# Varying an antibody Fv against a KTSC domain-containing protein

The target was a KTSC domain-containing protein: MQTLEINSRNISHVLYQHLLLTVVLRTGERFIYKLIEASTFKDFIDSADRDKFYRSHIEANKKFKRIQLFV

The starting Fv, numbered sequentially along each chain, was: VH: EVQLVQSGAEVKKPGSSVKVSCKASGGTFSEALFSWVRQAPGQGLEWMGVIFVFDGDTDYAQKFQGRVTITADESTSTAYMELSSLRSEDTAVYYCARLPTDEDPRPYTYWGQGTLVTVSS VL: NFMLTQPHSVSESPGKTVTISCTRSSGNIRNYNVQWYQQRPGSAPTTVIYRGNQRASGVPDRFSGSIDSSSNSASLTISGLKTEDEADYYCQSAGDSPIYLVFGGGTKLTVL

The two are predicted to dock like this:
Amino acid sequence: MQTLEINSRNISHVLYQHLLLTVVLRTGERFIYKLIEASTFKDFIDSADRDKFYRSHIEANKKFKRIQLFV
Amino acid sequence: EVQLVQSGAEVKKPGSSVKVSCKASGGTFSEALFSWVRQAPGQGLEWMGVIFVFDGDTDYAQKFQGRVTITADESTSTAYMELSSLRSEDTAVYYCARLPTDEDPRPYTYWGQGTLVTVSS
Amino acid sequence: NFMLTQPHSVSESPGKTVTISCTRSSGNIRNYNVQWYQQRPGSAPTTVIYRGNQRASGVPDRFSGSIDSSSNSASLTISGLKTEDEADYYCQSAGDSPIYLVFGGGTKLTVL
């Protein structure tokens, strides 16, 4: 999966491959979420409000291990 | 505290391969990201690639694609970089770097001491 | 992908202030972290600034970093220059795949 620009208030772009979701915020903060199923990623990019979906279904979901990268 | 200790200097002939090691202590190795960066004499820093130790995924700079292999061994907490088909322009100091995550004590890059690889006839 | 462009060299007298620029060729620089590394001859690089404006541990507060979105650039500013500040300075930022790092060409700082 290629880098996907996200037209949202807080998210700049995302990358999804092999159950790993990378989220880059407009602040430059970069997060990797492990064990993101392809169906969850599809729901995310298809959602009407990607910022809300991200916060409620991905960031808040303890099932997904999150790592912040400071690169 | 994270520390990175690299293998010693090497002298290689053109066409051969070199494998440089980077032993890590401190931090959680399985959650680490290691990058390799080289610096030719009198030149700047040049990124070579990265390994995500968790799943072994790698990403390489296009210039090195096909010649570089980055690996990690969790049992020894050691990252490796192998560069094949060496040429004289591959003469450089090779650095490993642990890229910072929120799993690390400090949120910035840790560098190994560097390994000089000289490629000459 | 993208490039980071730095001046090749800068020089200034002890006690003065110098600013080293780092211009990103594509993508909004504010959407990416910027690191600054100091490298003295014969030594490995060390981090002086991370995430655009944060000082690494032990770095004097006369070192500061900033981001200018209008020029798509980062800056390293060193005030109260000392002779020990003479070094090469590199900016570094990330691309998108999934981690792709780019270094600027480096700036040689001479303290006269």

All structures and binding outcomes here are computed predictions, with no experimental measurement behind them.

## Step 1: light Gln35Phe/Ser97Tyr

When light Gln35Phe/Ser97Tyr was assessed, the binder was predicted to underperform the start, which remained the baseline. Light Gln35 had hydrogen-bonded to the backbone of target Val71, while light Ser97 only grazed target Leu15. The variant could not be placed reliably, so its contacts were unknown. A phenyl ring cannot make the glutamine's hydrogen bond, but either mutation could have been responsible.

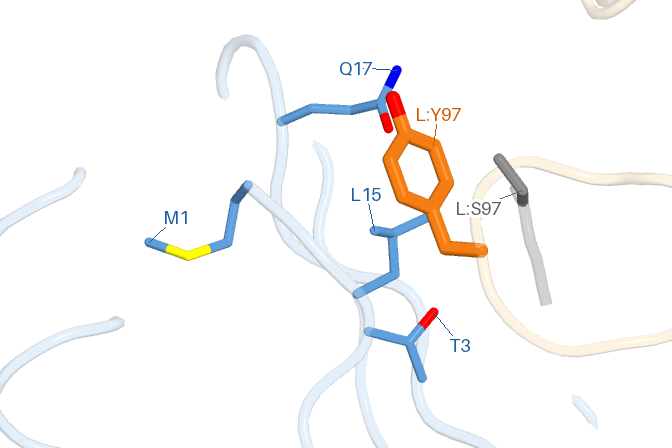
Light Ser97Tyr, overlaid on the earlier pose near target Met1, Thr3, Leu15 and Gln17, with the old side chain gray, the new one orange and target residues blue. Only one of the repeated predictions is pictured each time, with dashes for its possible hydrogen bonds; the text goes by what most predictions agree on, which may be fewer bonds.

## Step 2: light Asn31Tyr/Ser97Gly

Predicted binding by the light Asn31Tyr/Ser97Gly variant surpassed that of the baseline. In CDR-L1, Asn31 had rested against target Ser12 and hydrogen-bonded to it. Tyrosine stayed against Ser12 but reached on to target Arg26, packing and hydrogen-bonding there. Light Gly97 merely brushed target Leu15 and Arg30. The tyrosine's longer reach seemed the likelier cause, though it was not tested alone. Both mutations were carried forward.

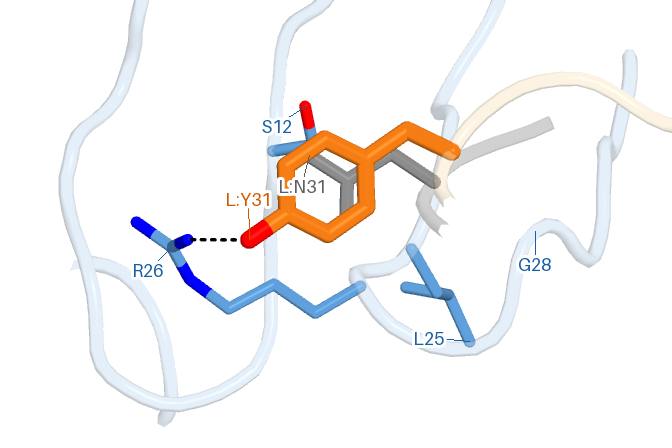
Light Asn31Tyr with target Ser12, Leu25, Arg26 and Gly28.

## Step 3: light Asn33Phe

With light Asn33Phe in place, modelled binding stayed about level. The asparagine had contacted target Val71 and hydrogen-bonded to its backbone, whereas the ring lay against target Gly28 and Phe70. Light Pro98 and Ile99 also picked up target Leu20 and Leu69, respectively. New packing may have offset the lost contacts, and the baseline stood.

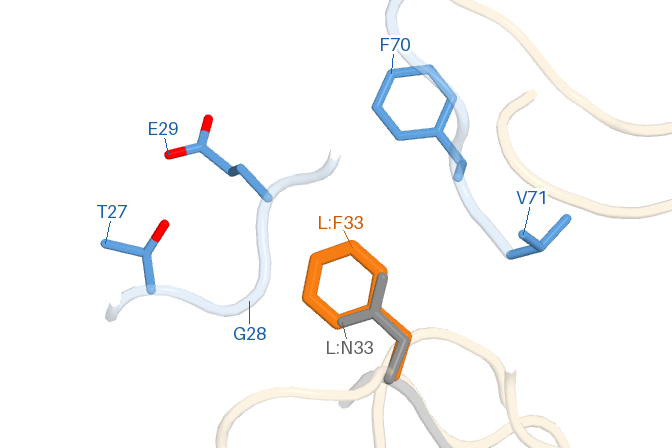
Light Asn33Phe with target Thr27, Gly28, Glu29, Phe70 and Val71.

## Step 4: light Gly95Tyr

Light Gly95Tyr yielded a binder expected to grip the target less firmly than the baseline. The backbone of this CDR-L3 glycine had hydrogen-bonded to target Arg30. Tyrosine lost that bond and scarcely met the arginine, although light Ile99 gained contact with target Leu69. The ring apparently added bulk without finding a partner, and glycine was retained.

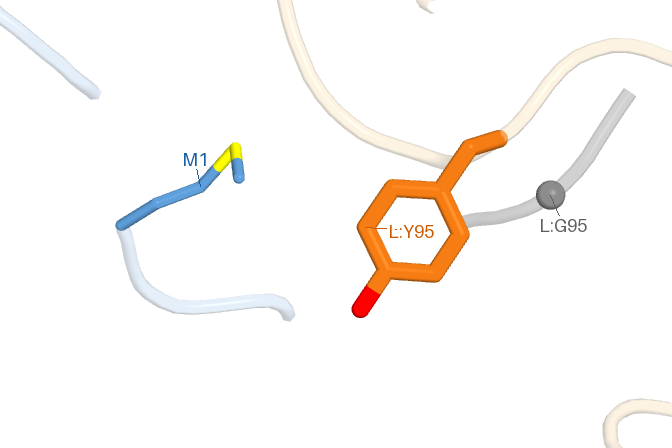
Light Gly95Tyr with target Met1.

## Step 5: heavy Pro100Gly

On assessment of heavy Pro100Gly, the binder was predicted to perform much like the baseline. Glycine gave up this CDR-H3 proline's packing against target Phe70 but preserved the main-chain hydrogen bond to it. Light Asn33 gained contacts with target Leu69 and Phe70, while light Tyr32 left target His13. The ring seemed dispensable with the backbone still paired, but proline stayed.

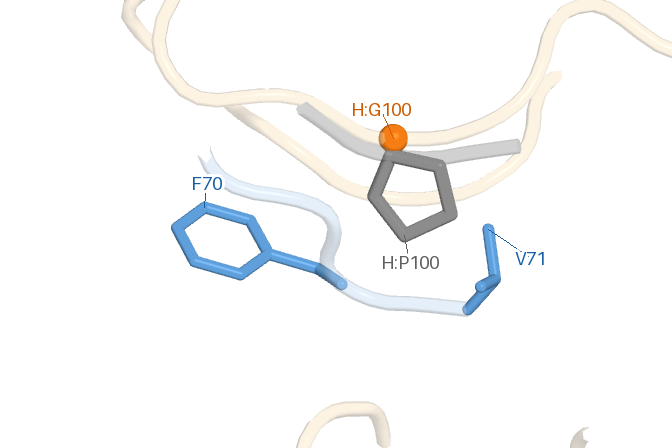
Heavy Pro100Gly with target Phe70 and Val71.

## Step 6: light Pro98Asp

Computed binding by the light Pro98Asp variant trailed far behind that of the baseline. This CDR-L3 proline had only skimmed target Leu15, and the variant gave no trustworthy binding geometry, so contacts could not explain the drop. Proline may have held the loop in shape, or a carboxylate may have been costly beside a hydrophobic residue. The mutation was discarded.

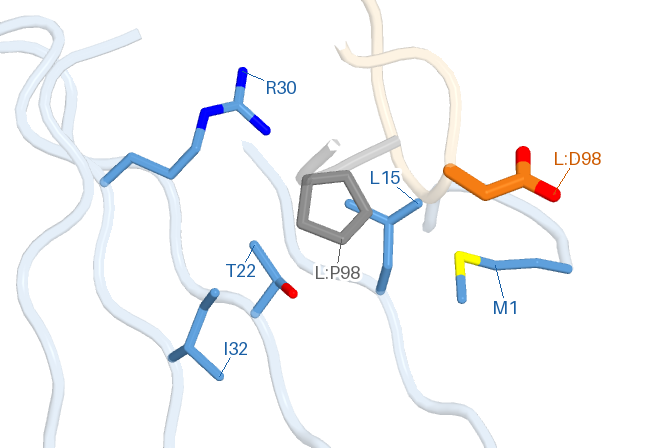
Light Pro98Asp, overlaid on the earlier pose, with target Met1, Leu15, Thr22, Arg30 and Ile32.

## Step 7: light Arg51Tyr/Leu101Trp

With light Arg51Tyr/Leu101Trp in place, predicted binding fell sharply. Arg51, in CDR-L2, had lain against target Phe70, while light Leu101 had no persistent target contact. No dependable complex emerged for the variant. The rigid rings may have crowded the site, but their effects could not be separated, and neither was kept.

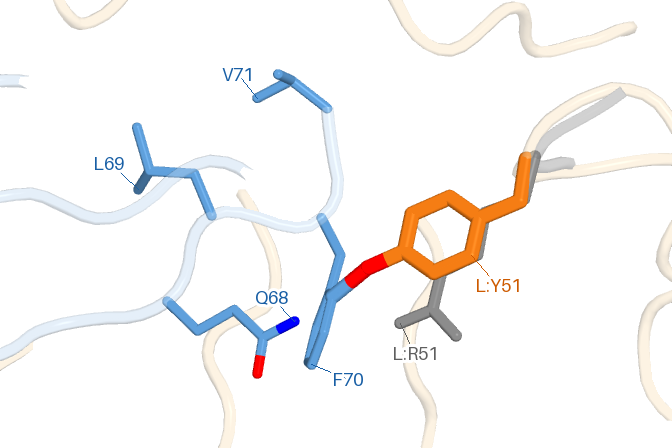
Light Arg51Tyr with target Gln68, Leu69, Phe70 and Val71.

## Step 8: light Gly95Ile

Light Gly95Ile gave a binder predicted to hold the target less firmly than the baseline. The backbone hydrogen bond to target Arg30 survived this time, but light Tyr31 lost its bond to target Arg26, and light Tyr32 came off target His13. Losing the Arg30 bond therefore could not explain both results at this position. More probably the loop needed glycine's small size or backbone freedom, and glycine stayed.

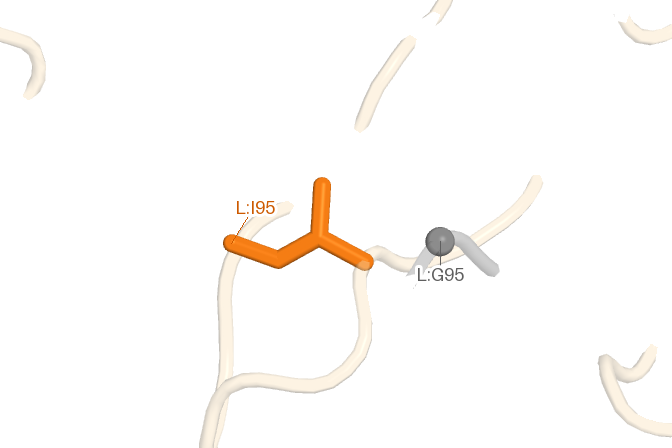
Light Gly95Ile, with no target residue near enough to draw.

## Step 9: heavy Leu99Trp

Heavy Leu99Trp was assessed, and the binder underperformed the baseline in the prediction. Both side chains met target Val71 from CDR-H3, so the contacts offered no explanation. The indole was perhaps too large for the space, and leucine was retained.

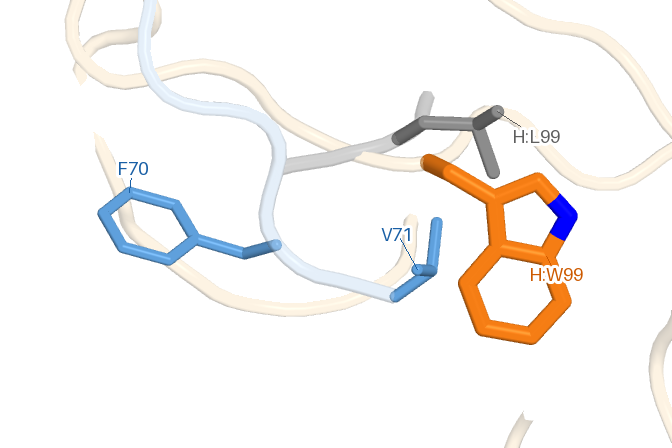
Heavy Leu99Trp with target Phe70 and Val71.

## Step 10: heavy Phe54Trp/Asp102Thr

Modelled binding by the heavy Phe54Trp/Asp102Thr variant trailed that of the baseline. In CDR-H2, tryptophan contacted target Lys34 and Ile67 as phenylalanine had. Heavy Thr102 preserved the main-chain pairing with target Gln68 and the packing against Gln68 and Phe70, but lacked the aspartate's side-chain hydrogen bond to the Gln68 backbone. That loss was a plausible cause, though the larger ring could also have contributed. Both mutations were dropped.

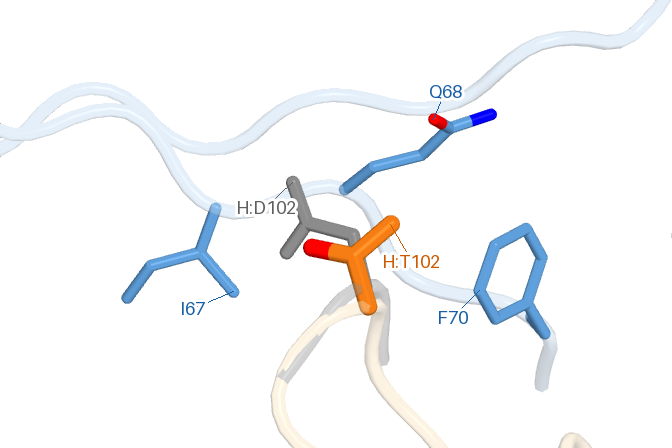
Heavy Asp102Thr with target Ile67, Gln68 and Phe70.

## Step 11: light Arg30Thr/Leu101Phe

With light Arg30Thr/Leu101Phe in place, computed binding fell. Light Arg30 had grazed target Arg26, Thr27 and Gly28, and threonine still brushed Arg26 and Thr27. Light Phe101 reached target Val71, which leucine had not steadily done, and light Pro98 settled against target Leu15. The added contacts brought no net benefit and left the decline unexplained. The baseline was unchanged.

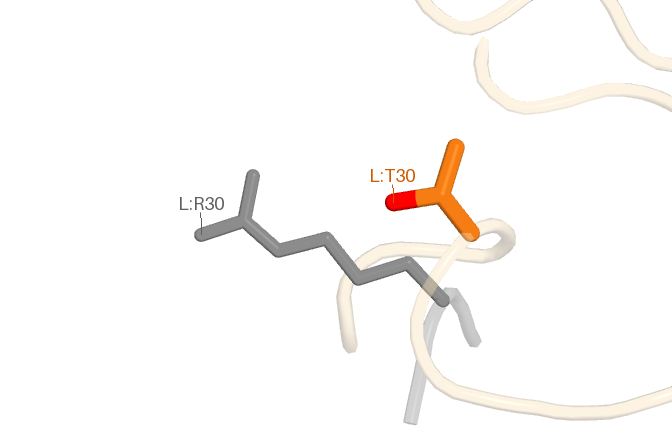
Light Arg30Thr, with no target residue within drawing range.

## Step 12: heavy Glu103Phe/light Asn33Pro

Heavy Glu103Phe/light Asn33Pro yielded a binder predicted to grip the target far more firmly than the baseline. Heavy Glu103, salt-bridged to target Lys65 at the start, had no stable partner in the baseline, and phenylalanine only brushed target Lys65, Arg66 and Ile67. Light Pro33 gave up the hydrogen bond to target Val71, lightly touching it and Gly28. Elsewhere, heavy Phe52 gained target Ile67, and light Gly95 lost its bond to target Arg30.

These contacts hardly accounted for so large a gain. Removing an unpaired charge or stiffening CDR-L1 may have helped, but neither mutation was isolated. Both entered the baseline.

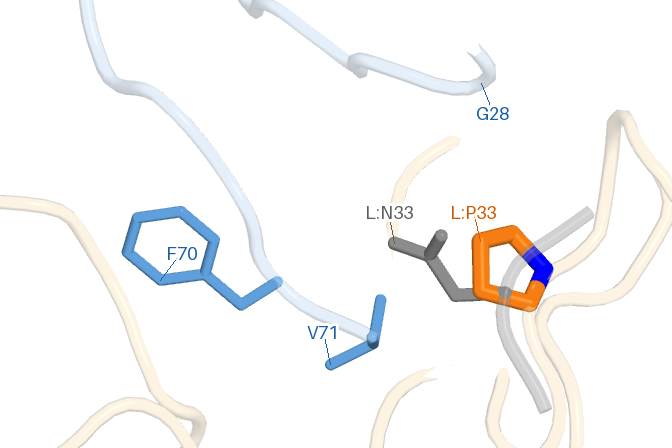
Light Asn33Pro with target Gly28, Phe70 and Val71.

## Step 13: heavy Phe54Gln/light Gly97Arg

When heavy Phe54Gln/light Gly97Arg was assessed, the binder was predicted to underperform the baseline. Heavy Phe54 had lain against target Lys34 and Lys65, whose aliphatic stems can support a ring. Glutamine made no lasting contact, and heavy Phe52 lost target Leu20. Light Arg97 only grazed target Leu15. Lost aromatic packing may have outweighed gains elsewhere, including a salt bridge from heavy Asp102 to target Arg66, though the new arginine could have shared the blame. Neither mutation was kept.

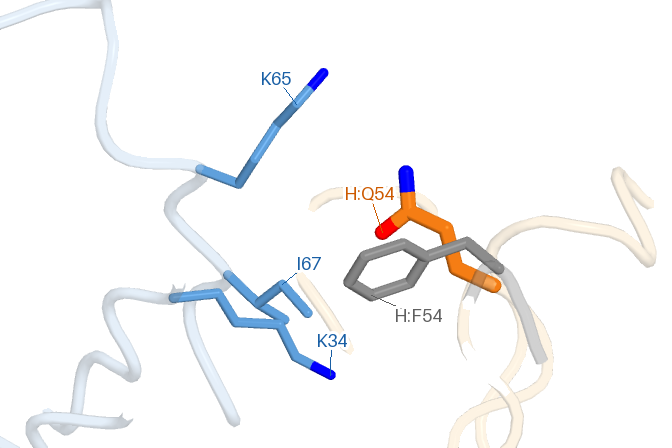
Heavy Phe54Gln with target Lys34, Lys65 and Ile67.

## Step 14: light Ala94Leu

Predicted binding by the light Ala94Leu variant surpassed that of the baseline. This CDR-L3 alanine had contacted only target Val71, whereas leucine spanned Val71 and Arg30. Light Tyr31 gained target His13 and Val24, and light Pro33 closed onto Val71, while heavy Leu99 and light Tyr32 let go of Val71 and His13, respectively. The longer hydrophobic side chain probably filled spare room and reseated its neighbours. It was carried forward.

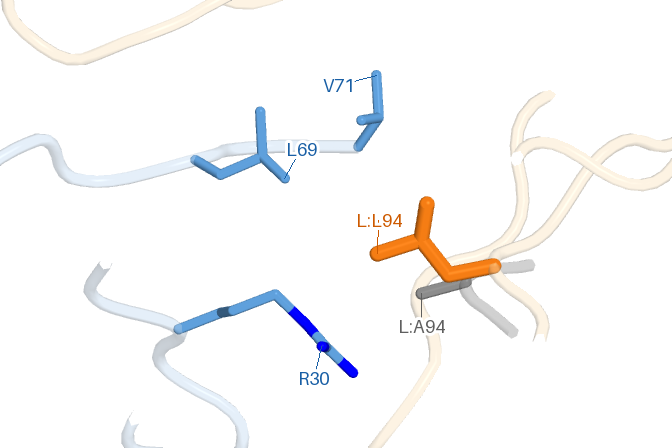
Light Ala94Leu with target Arg30, Leu69 and Val71.

## Step 15: heavy Thr109Ala

With heavy Thr109Ala in place, expected binding stayed roughly level. The threonine had made only glancing contact with target Val71, and alanine made no consistent contact. Heavy Asp102 also slipped off target Phe70. Position 109 appeared peripheral, and the baseline stood.

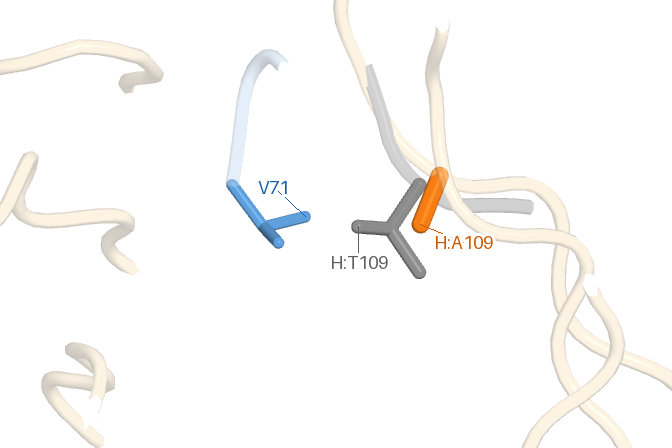
Heavy Thr109Ala with target Val71.

## Step 16: heavy Pro100Ile/Thr101Leu

Heavy Pro100Ile/Thr101Leu produced a binder predicted to hold the target far less firmly than the baseline. Pro100 had paired with the backbone of target Phe70 and nestled against Phe70 and Val71, while Thr101 met target Ile67. The variant had no reliable placement. Since glycine had earlier been tolerated at heavy 100, added bulk at either position seemed a likelier cause than loss of proline itself. Both mutations were rejected.

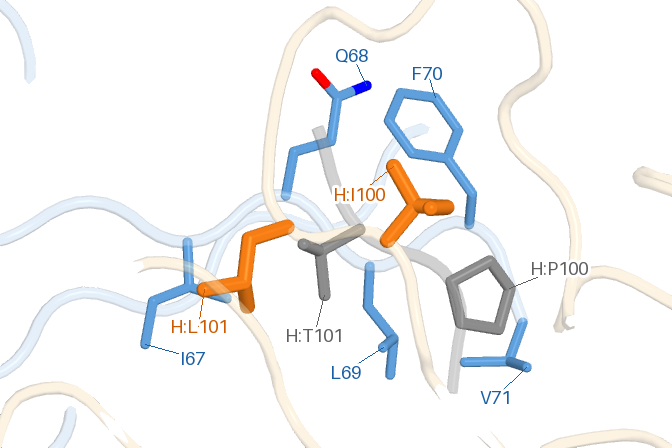
Heavy Pro100Ile/Thr101Leu with target Ile67, Gln68, Leu69, Phe70 and Val71.

## The final design and what the predictions favored

The best design came from step 14 and was predicted to bind far better than the start. It carried heavy Glu103Phe and light Asn31Tyr/Asn33Pro/Ala94Leu/Ser97Gly: VH: EVQLVQSGAEVKKPGSSVKVSCKASGGTFSEALFSWVRQAPGQGLEWMGVIFVFDGDTDYAQKFQGRVTITADESTSTAYMELSSLRSEDTAVYYCARLPTDFDPRPYTYWGQGTLVTVSS VL: NFMLTQPHSVSESPGKTVTISCTRSSGNIRYYPVQWYQQRPGSAPTTVIYRGNQRASGVPDRFSGSIDSSSNSASLTISGLKTEDEADYYCQSLGDGPIYLVFGGGTKLTVL

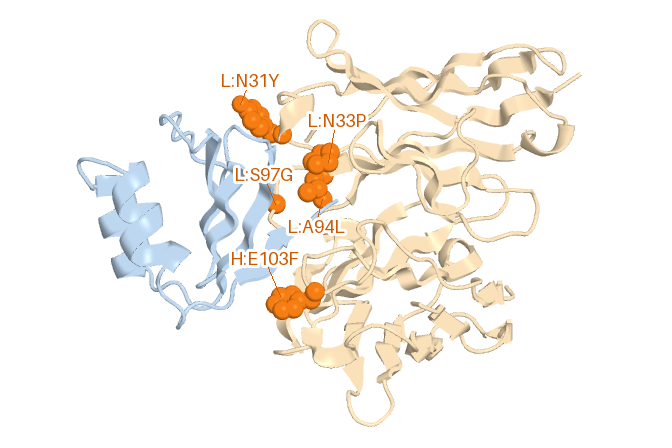
The final complex, with the target pale blue, the binder pale orange and side chains that differ from the start as orange spheres.

The predictions favored a binder that enclosed the target from Ile67 to Val71. Heavy Pro100 and Asp102 paired with the backbones of target Phe70 and Gln68, and heavy Thr101 and Phe103 covered Ile67. Compact residues at heavy 100 and 101 and a hydrogen-bonding aspartate at 102 appeared to suit this arrangement. Light Arg51 met target Phe70, light Ile99 met Leu69, and light Pro33, Gln35 and Leu94 surrounded Val71. Leucine at light 94 was the only improvement traced to a single mutation.

On the flanks, the models favored aromatics: light Tyr31 across target Ser12, His13, Val24 and Arg26, heavy Phe52 against target Leu20, Ile32 and Ile67, and heavy Phe54 along target Lys34 and Lys65. Acidic residues matched those lysines, with heavy Asp55 and Asp57 at Lys34 and heavy Glu31 at Lys65.

The predictions disfavored bulk in place of light Gly95, aspartate in place of light Pro98, and tryptophan at heavy 99. Less certainly, because the mutations came in pairs, they also argued against aromatics at light 35, 51 and 101, large residues at light 97, replacing heavy Phe54, and enlarging heavy 100 and 101 together.